Scientist: The target is a DUF2129 domain-containing protein from Mycoplasmatota: MVKRKGIIIYFRHKKIVNKIKELGVNVTYISESLRYLTGFVDEEKYEDIFKNLKNHRLVKKIEESKQEMEQFNFSV

The starting minibinder is: SFAEREAAVLRAATRLLYALARKLMRERGIEEKHTDSNFTPVKNGDGSWTLTLVIFDRKSHRILKLILEVPAVQ

A model of the two together, with the target as the first chain:
Amino acid sequence: MVKRKGIIIYFRHKKIVNKIKELGVNVTYISESLRYLTGFVDEEKYEDIFKNLKNHRLVKKIEESKQEMEQFNFSV
Amino acid sequence: SFAEREAAVLRAATRLLYALARKLMRERGIEEKHTDSNFTPVKNGDGSWTLTLVIFDRKSHRILKLILEVPAVQ
Repeated sequence: MVKRKGIIIYFRHKKIVNKIKELGVNVTYISESLRYLTGFVDEEKYEDIFKNLKNHRLVKKIEESKQEMEQFNFSV
Repeated sequence: SFAEREAAVLRAATRLLYALARKLMRERGIEEKHTDSNFTPVKNGDGSWTLTLVIFDRKSHRILKLILEVPAVQ
């Protein structure tokens, strides 16, 4: 069973999003207007991902987060 | 015209989707002023639409993803 850690990454430019995904972040939400994304990472990979991104020029800040997502499907 | 009918249907459906989102936010104690949202309308191959609204509450870190399917306009 893989334990996951929720994160929020604040970025300076949306072009970093592809690199964030490539590093193994499972992105759950992206706000282009407020320049952040939310996601989950495998707990065992968190430190490598954090170290890779925290000094990147397009990354402002990385926070840990417990995220809860609810999905609702409707038809008209 | 077809274009006018389609636009009217989509406006009504979008209003419904946001009303549902506000109801869900109220039920969860989520204040809209502390949220960010992303609305994505997609026209499908059969002429129907999928309207997706994602809401992130910055205070609680809760995410509400609402998906509304709209039939093709006749």

Colleague: Every structure here, and every gain, loss or lack of change, is a computational estimate rather than a measurement.

Scientist: The first candidate changes binder histidine 61 to leucine and isoleucine 63 to lysine. His61 touches target Ile8 and hydrogen-bonds to Ser65, while Ile63 pairs its backbone with target Glu68 and Glu70 and touches Met69. Does it bind worse?

Colleague: No, it is predicted to bind better, and becomes the parent sequence. Lys63 keeps those contacts, while Leu61 settles against target Gly6, Thr38 and Phe40. That largely nonpolar strand surface probably suits leucine, though either replacement could be responsible.

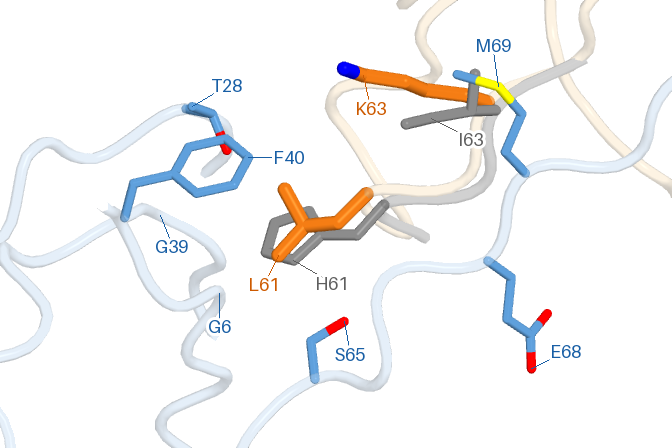
Histidine 61 to leucine and isoleucine 63 to lysine near target Gly6, Phe40 and Met69, with old side chains gray, new ones orange and target residues blue. These views use one predicted model apiece and draw its polar contacts as dashes; the discussion ignores those that don't recur across predictions.

Scientist: From those positions, would you expect leucine 61 to valine with lysine 63 to glutamine to destabilise the complex?

Colleague: Yes, greatly, and no reliable pose is predicted. Valine may be too short to reach the target's Phe40 patch, and glutamine removes a charge, but their effects cannot be separated.

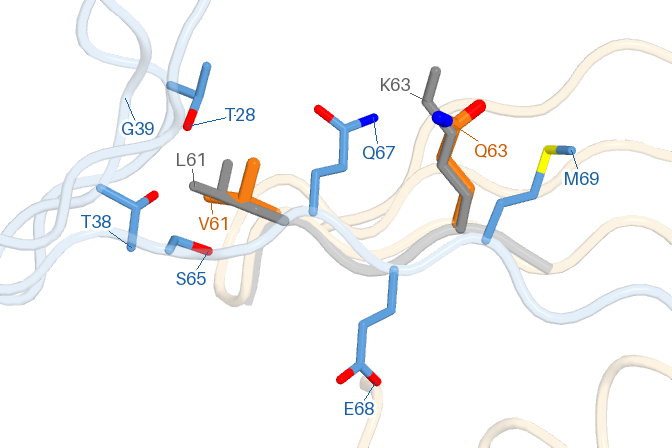
Leucine 61 to valine and lysine 63 to glutamine, near target Thr38, Glu68 and Met69.

Scientist: How does returning only lysine 63 to isoleucine, beside target Met69, affect the bound state?

Colleague: It is predicted to be destabilised. Ile63 keeps the backbone bonds and Met69, and adds target Gln67, but binder Phe56 leaves target Phe40. Lysine's positive charge may suit the target's acidic Glu68 and Glu70, although it forms no modelled salt bridge.

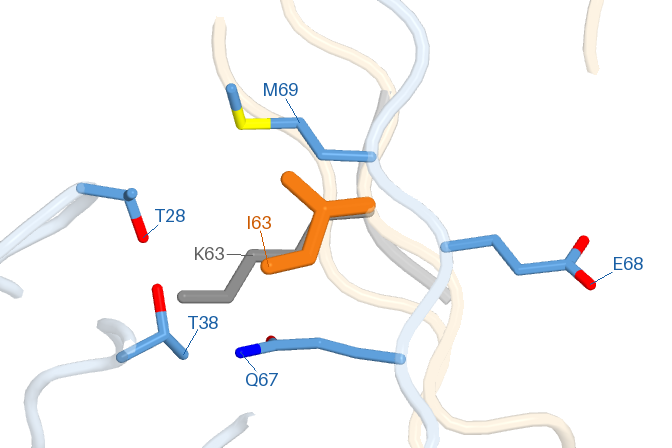
Lysine 63 to isoleucine, with target Gln67, Glu68 and Met69.

Scientist: Suppose we instead return leucine 61 to histidine, at the target's Phe40 patch. True or false: this binds about as well as the parent sequence?

Colleague: False, it is predicted to bind worse. His61 only grazes target Gln67, so the polar ring seems a poorer fit for the patch. Both of the first replacements therefore appear to contribute.

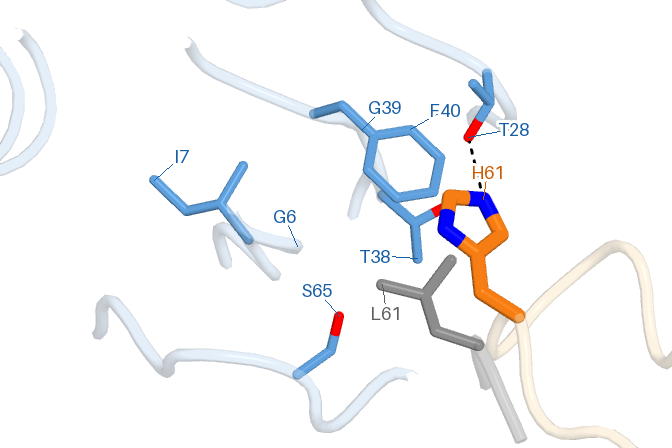
Leucine 61 to histidine, with target Gly6, Thr38 and Phe40.

Scientist: Binder His34 rests on target Tyr29. Is histidine 34 to tyrosine favourable, combined with lysine 63 to isoleucine beside target Met69?

Colleague: No, the prediction is unfavourable, with no dependable pose. Isoleucine already costs something alone, so tyrosine's own effect is unclear.

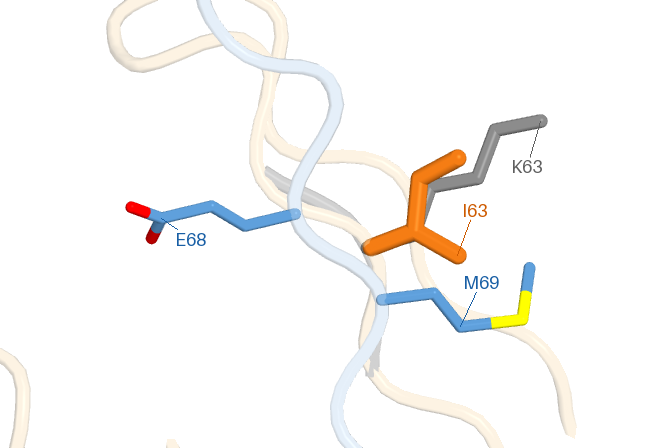
Lysine 63 to isoleucine, near target Glu68 and Met69.

Scientist: Binder Glu69 makes backbone hydrogen bonds with target Phe74 and Val76. Would glutamate 69 to histidine tighten or loosen the grip?

Colleague: Neither, by prediction. His69 makes the same bonds, which probably depend little on the side chain.

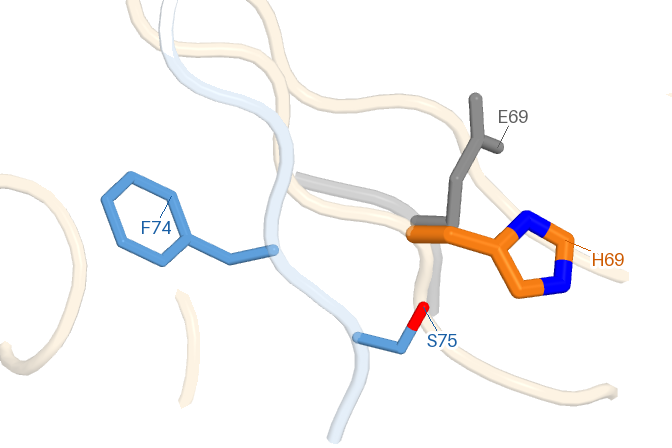
Glutamate 69 to histidine, beside target Phe74 and Ser75.

Scientist: Binder Arg28, in the helix, touches target Phe72 and forms a salt bridge with Glu70. Is binding worse after arginine 28 to glutamate, plus glutamate 69 to phenylalanine opposite target Phe74?

Colleague: Yes, it is predicted to be far worse, without a trustworthy pose. The charge reversal could turn attraction to target Glu70 into repulsion, though this pair alone cannot establish that.

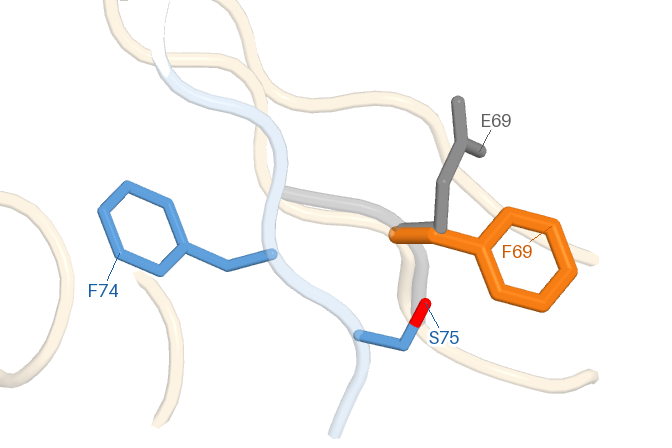
Glutamate 69 to phenylalanine, near target Phe74 and Ser75.

Scientist: In a binder loop, Arg58 hydrogen-bonds to target Thr28 and Thr38 through backbone contacts, and Lys59 lies against target Tyr29. Would arginine 58 to threonine with lysine 59 to tryptophan destabilise the complex?

Colleague: Yes, the complex is predicted to be less stable. Thr58 has no lasting target contact, and Trp59 rests on target Thr28 instead. The long, flexible originals may fit these strands better.

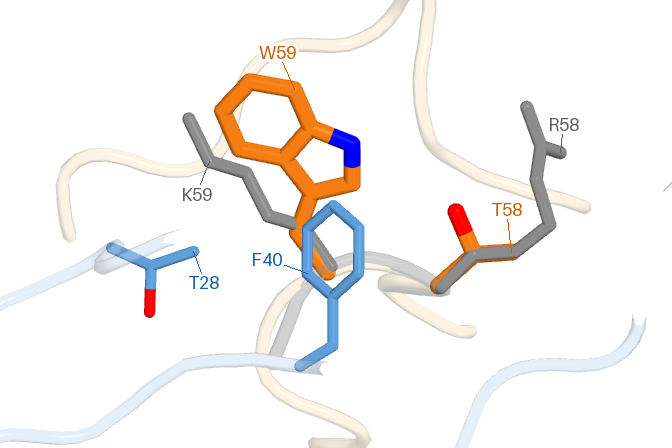
Arginine 58 to threonine and lysine 59 to tryptophan, with target Thr28 and Phe40.

Scientist: Binder Phe56 touches target Phe40, while Ile67 lies against target Gln71 and pairs its backbone with Phe72 and Phe74. What do phenylalanine 56 to tyrosine and isoleucine 67 to glutamate do to the bound state?

Colleague: It is predicted to be greatly destabilised, and the placement is uncertain. Tyrosine may bury a hydroxyl, and glutamate favours strands less than isoleucine does. Either could matter.

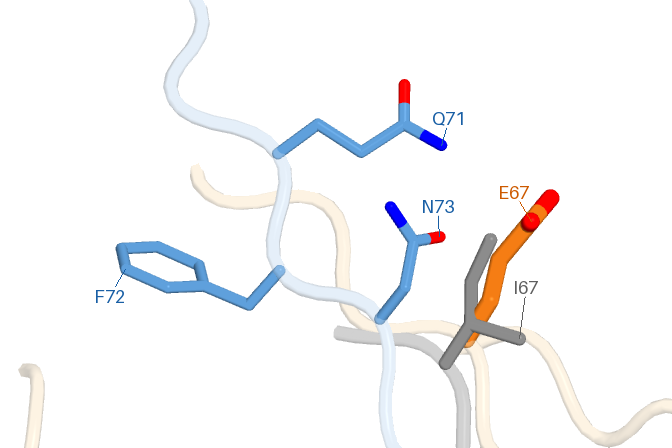
Isoleucine 67 to glutamate, beside target Gln71, Phe72 and Asn73.

Scientist: Binder Leu16 just brushes target Val76, and Lys63 touches target Met69. My claim is that leucine 16 to glycine with lysine 63 to tryptophan leaves binding about equal. True?

Colleague: False, predicted binding is far worse, with no convincing pose. Glycine could weaken the binder's helix, while tryptophan adds bulk and removes the charge.

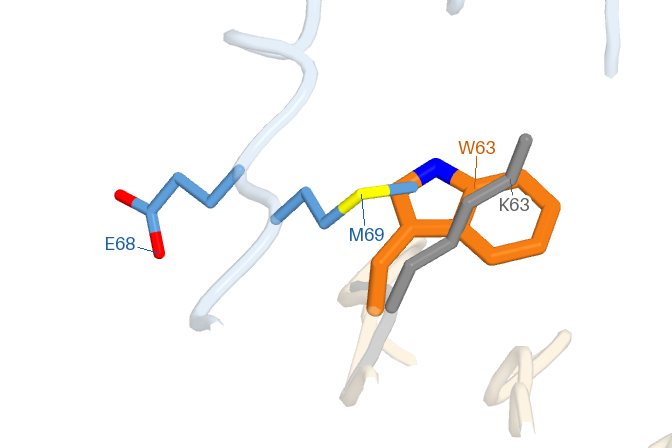
Lysine 63 to tryptophan, near target Glu68 and Met69.

Scientist: Is leucine 16 to alanine, at that light Val76 contact, favourable alongside lysine 59 to proline, against target Tyr29?

Colleague: No, it is predicted to be strongly unfavourable, and the pose is unreliable. Alanine may leave a gap in the binder's own packing, or proline may distort the loop.

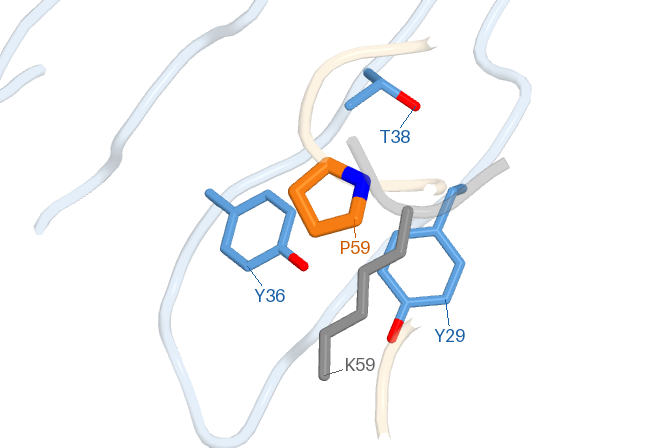
Lysine 59 to proline, with target Tyr29, Tyr36 and Thr38.

Scientist: Would glutamate 69 to phenylalanine alone, where the backbone pairs with target Phe74 and Val76, tighten or loosen the grip?

Colleague: Neither, the prediction suggests. Phe69 keeps both backbone partners. That points to the charge reversal at binder position 28 as the likely problem in the earlier pair.

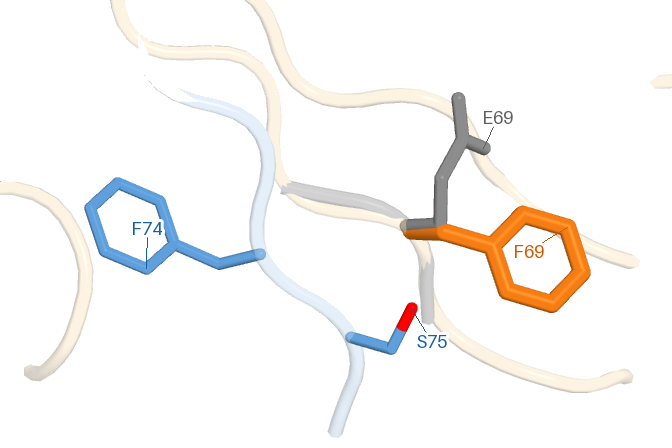
Glutamate 69 to phenylalanine, beside target Phe74 and Ser75.

Scientist: Does phenylalanine 56 to leucine, against target Phe40, make a worse binder?

Colleague: No, it is predicted to bind far better, and becomes the parent sequence. Leu56 still touches Phe40. Binder Lys59 gains a backbone hydrogen bond with target Tyr36, and Leu61 reaches target Ser65, although Arg58 loses its bond to target Thr28. A smaller nonpolar side chain may let this region sit more snugly.

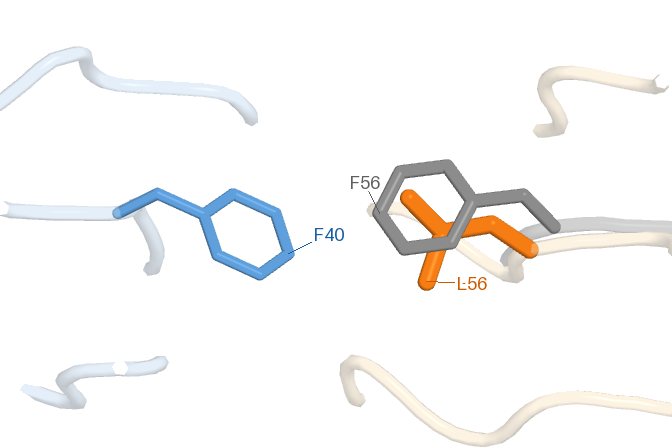
Phenylalanine 56 to leucine, against target Phe40.

Scientist: Binder Ser60 has no persistent target contact, and Ile67 touches target Gln71. Would serine 60 to glycine with isoleucine 67 to valine destabilise the complex?

Colleague: Yes, a large loss is predicted, with no credible pose. Glycine may loosen the loop, or valine may cover Gln71 less well, but the contacts do not settle it.

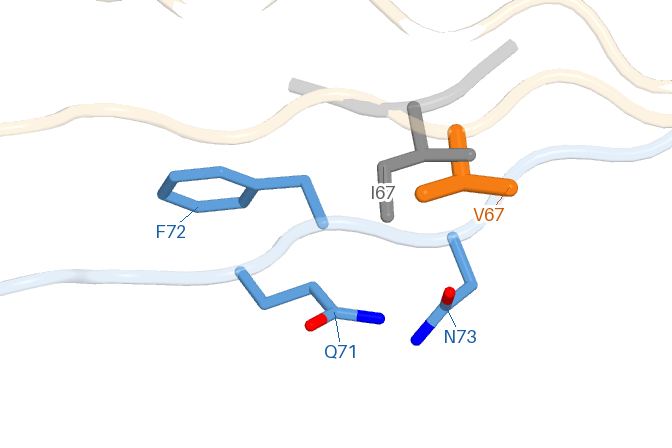
Isoleucine 67 to valine, beside target Gln71, Phe72 and Asn73.

Scientist: Binder Leu24, in the helix, rests on target Phe72. How would you characterise the effect of leucine 24 to phenylalanine?

Colleague: The predicted bound state is about as stable as before. Phe24 touches both target Phe72 and Phe74, yet the extra contact brings no clear benefit.

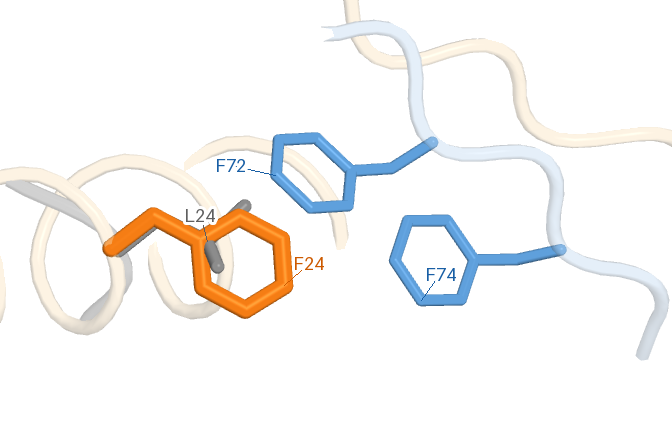
Leucine 24 to phenylalanine, with target Phe72 and Phe74.

Scientist: Binder Arg62 skims target Glu68, and Lys63 touches target Met69. True or false: arginine 62 to lysine with lysine 63 to leucine matches the parent sequence?

Colleague: False, it is predicted to bind far worse, with no well-defined pose. This fits a preference for lysine at position 63, though its neighbour changes too.

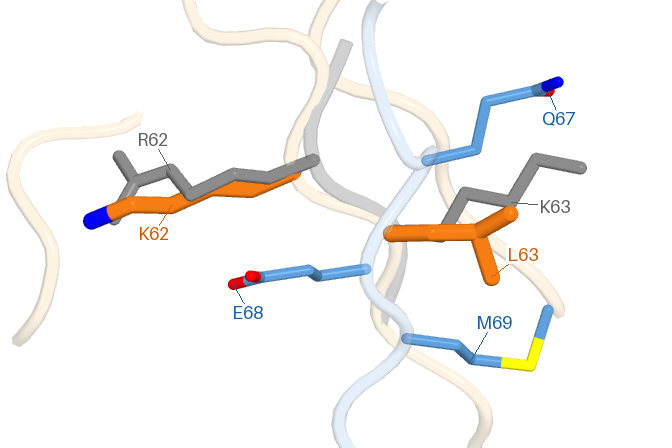
Arginine 62 to lysine and lysine 63 to leucine, near target Gln67, Glu68 and Met69.

Scientist: Is leucine 24 to valine, against target Phe72, favourable?

Colleague: It is predicted to be neutral. Val24 keeps that contact, and binder Leu66 now touches Phe72 too. The site seems to accept nonpolar side chains of several sizes.

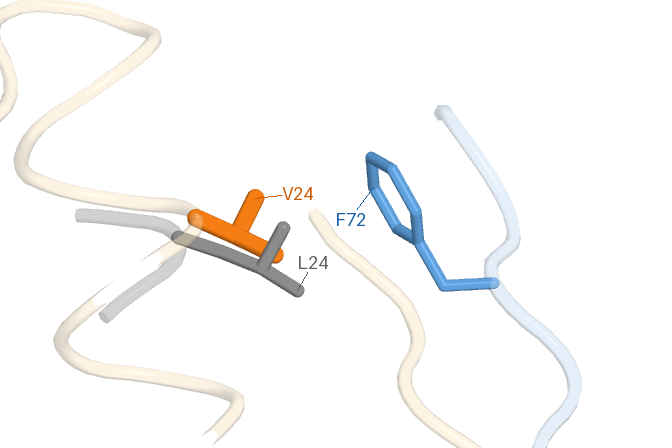
Leucine 24 to valine, against target Phe72.

Scientist: Would leucine 24 to proline, on target Phe72, with leucine 56 to asparagine, on target Phe40, tighten or loosen the grip?

Colleague: Loosen it greatly, by prediction. Pro24 still touches Phe72, but Asn56 makes no consistent target contact. Asparagine probably suits Phe40 poorly, and proline may also strain the helix.

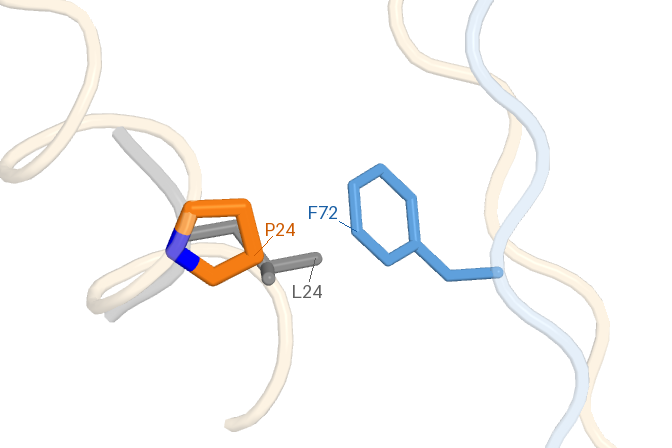
Leucine 24 to proline, against target Phe72.

Scientist: Which design is best overall?

Colleague: The one carrying histidine 61 to leucine, isoleucine 63 to lysine and phenylalanine 56 to leucine. It is predicted to bind far better than the start, with a confidently modelled interface: SFAEREAAVLRAATRLLYALARKLMRERGIEEKHTDSNFTPVKNGDGSWTLTLVILDRKSLRKLKLILEVPAVQ

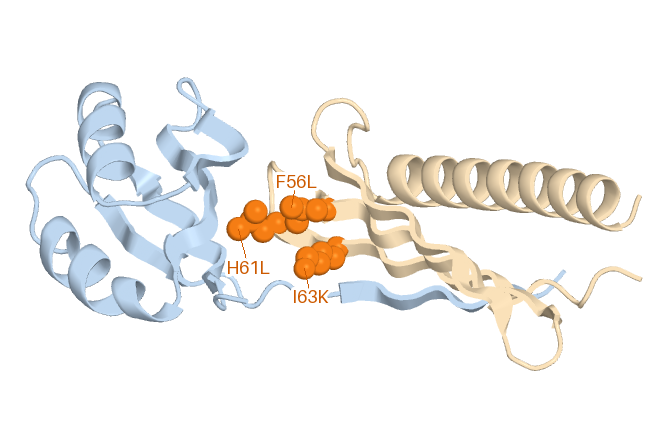
The final complex, with the target pale blue, the binder pale orange and side chains that differ from the start as orange spheres.

Scientist: What does this target want from a binder?

Colleague: The predictions favour a strand, binder positions 63 to 69, paired by its backbone with target Glu68 through Val76. They favour leucines at binder positions 56 and 61 against target Phe40, lysine at 63 and, less certainly, arginine at 28 facing target Glu70. Binder Leu20, Leu24, Leu66 and Leu68 cover target Phe72 and Phe74. Position 24 also accepts valine or phenylalanine, and position 69 histidine or phenylalanine.

They disfavour phenylalanine at 56, histidine at 61 and isoleucine at 63. Paired replacements also suggest avoiding polar residues at 56, a negative charge at 28, glycine or proline in the helix, and changes to Ile67 or the loop from 58 to 60, though none of those effects is isolated.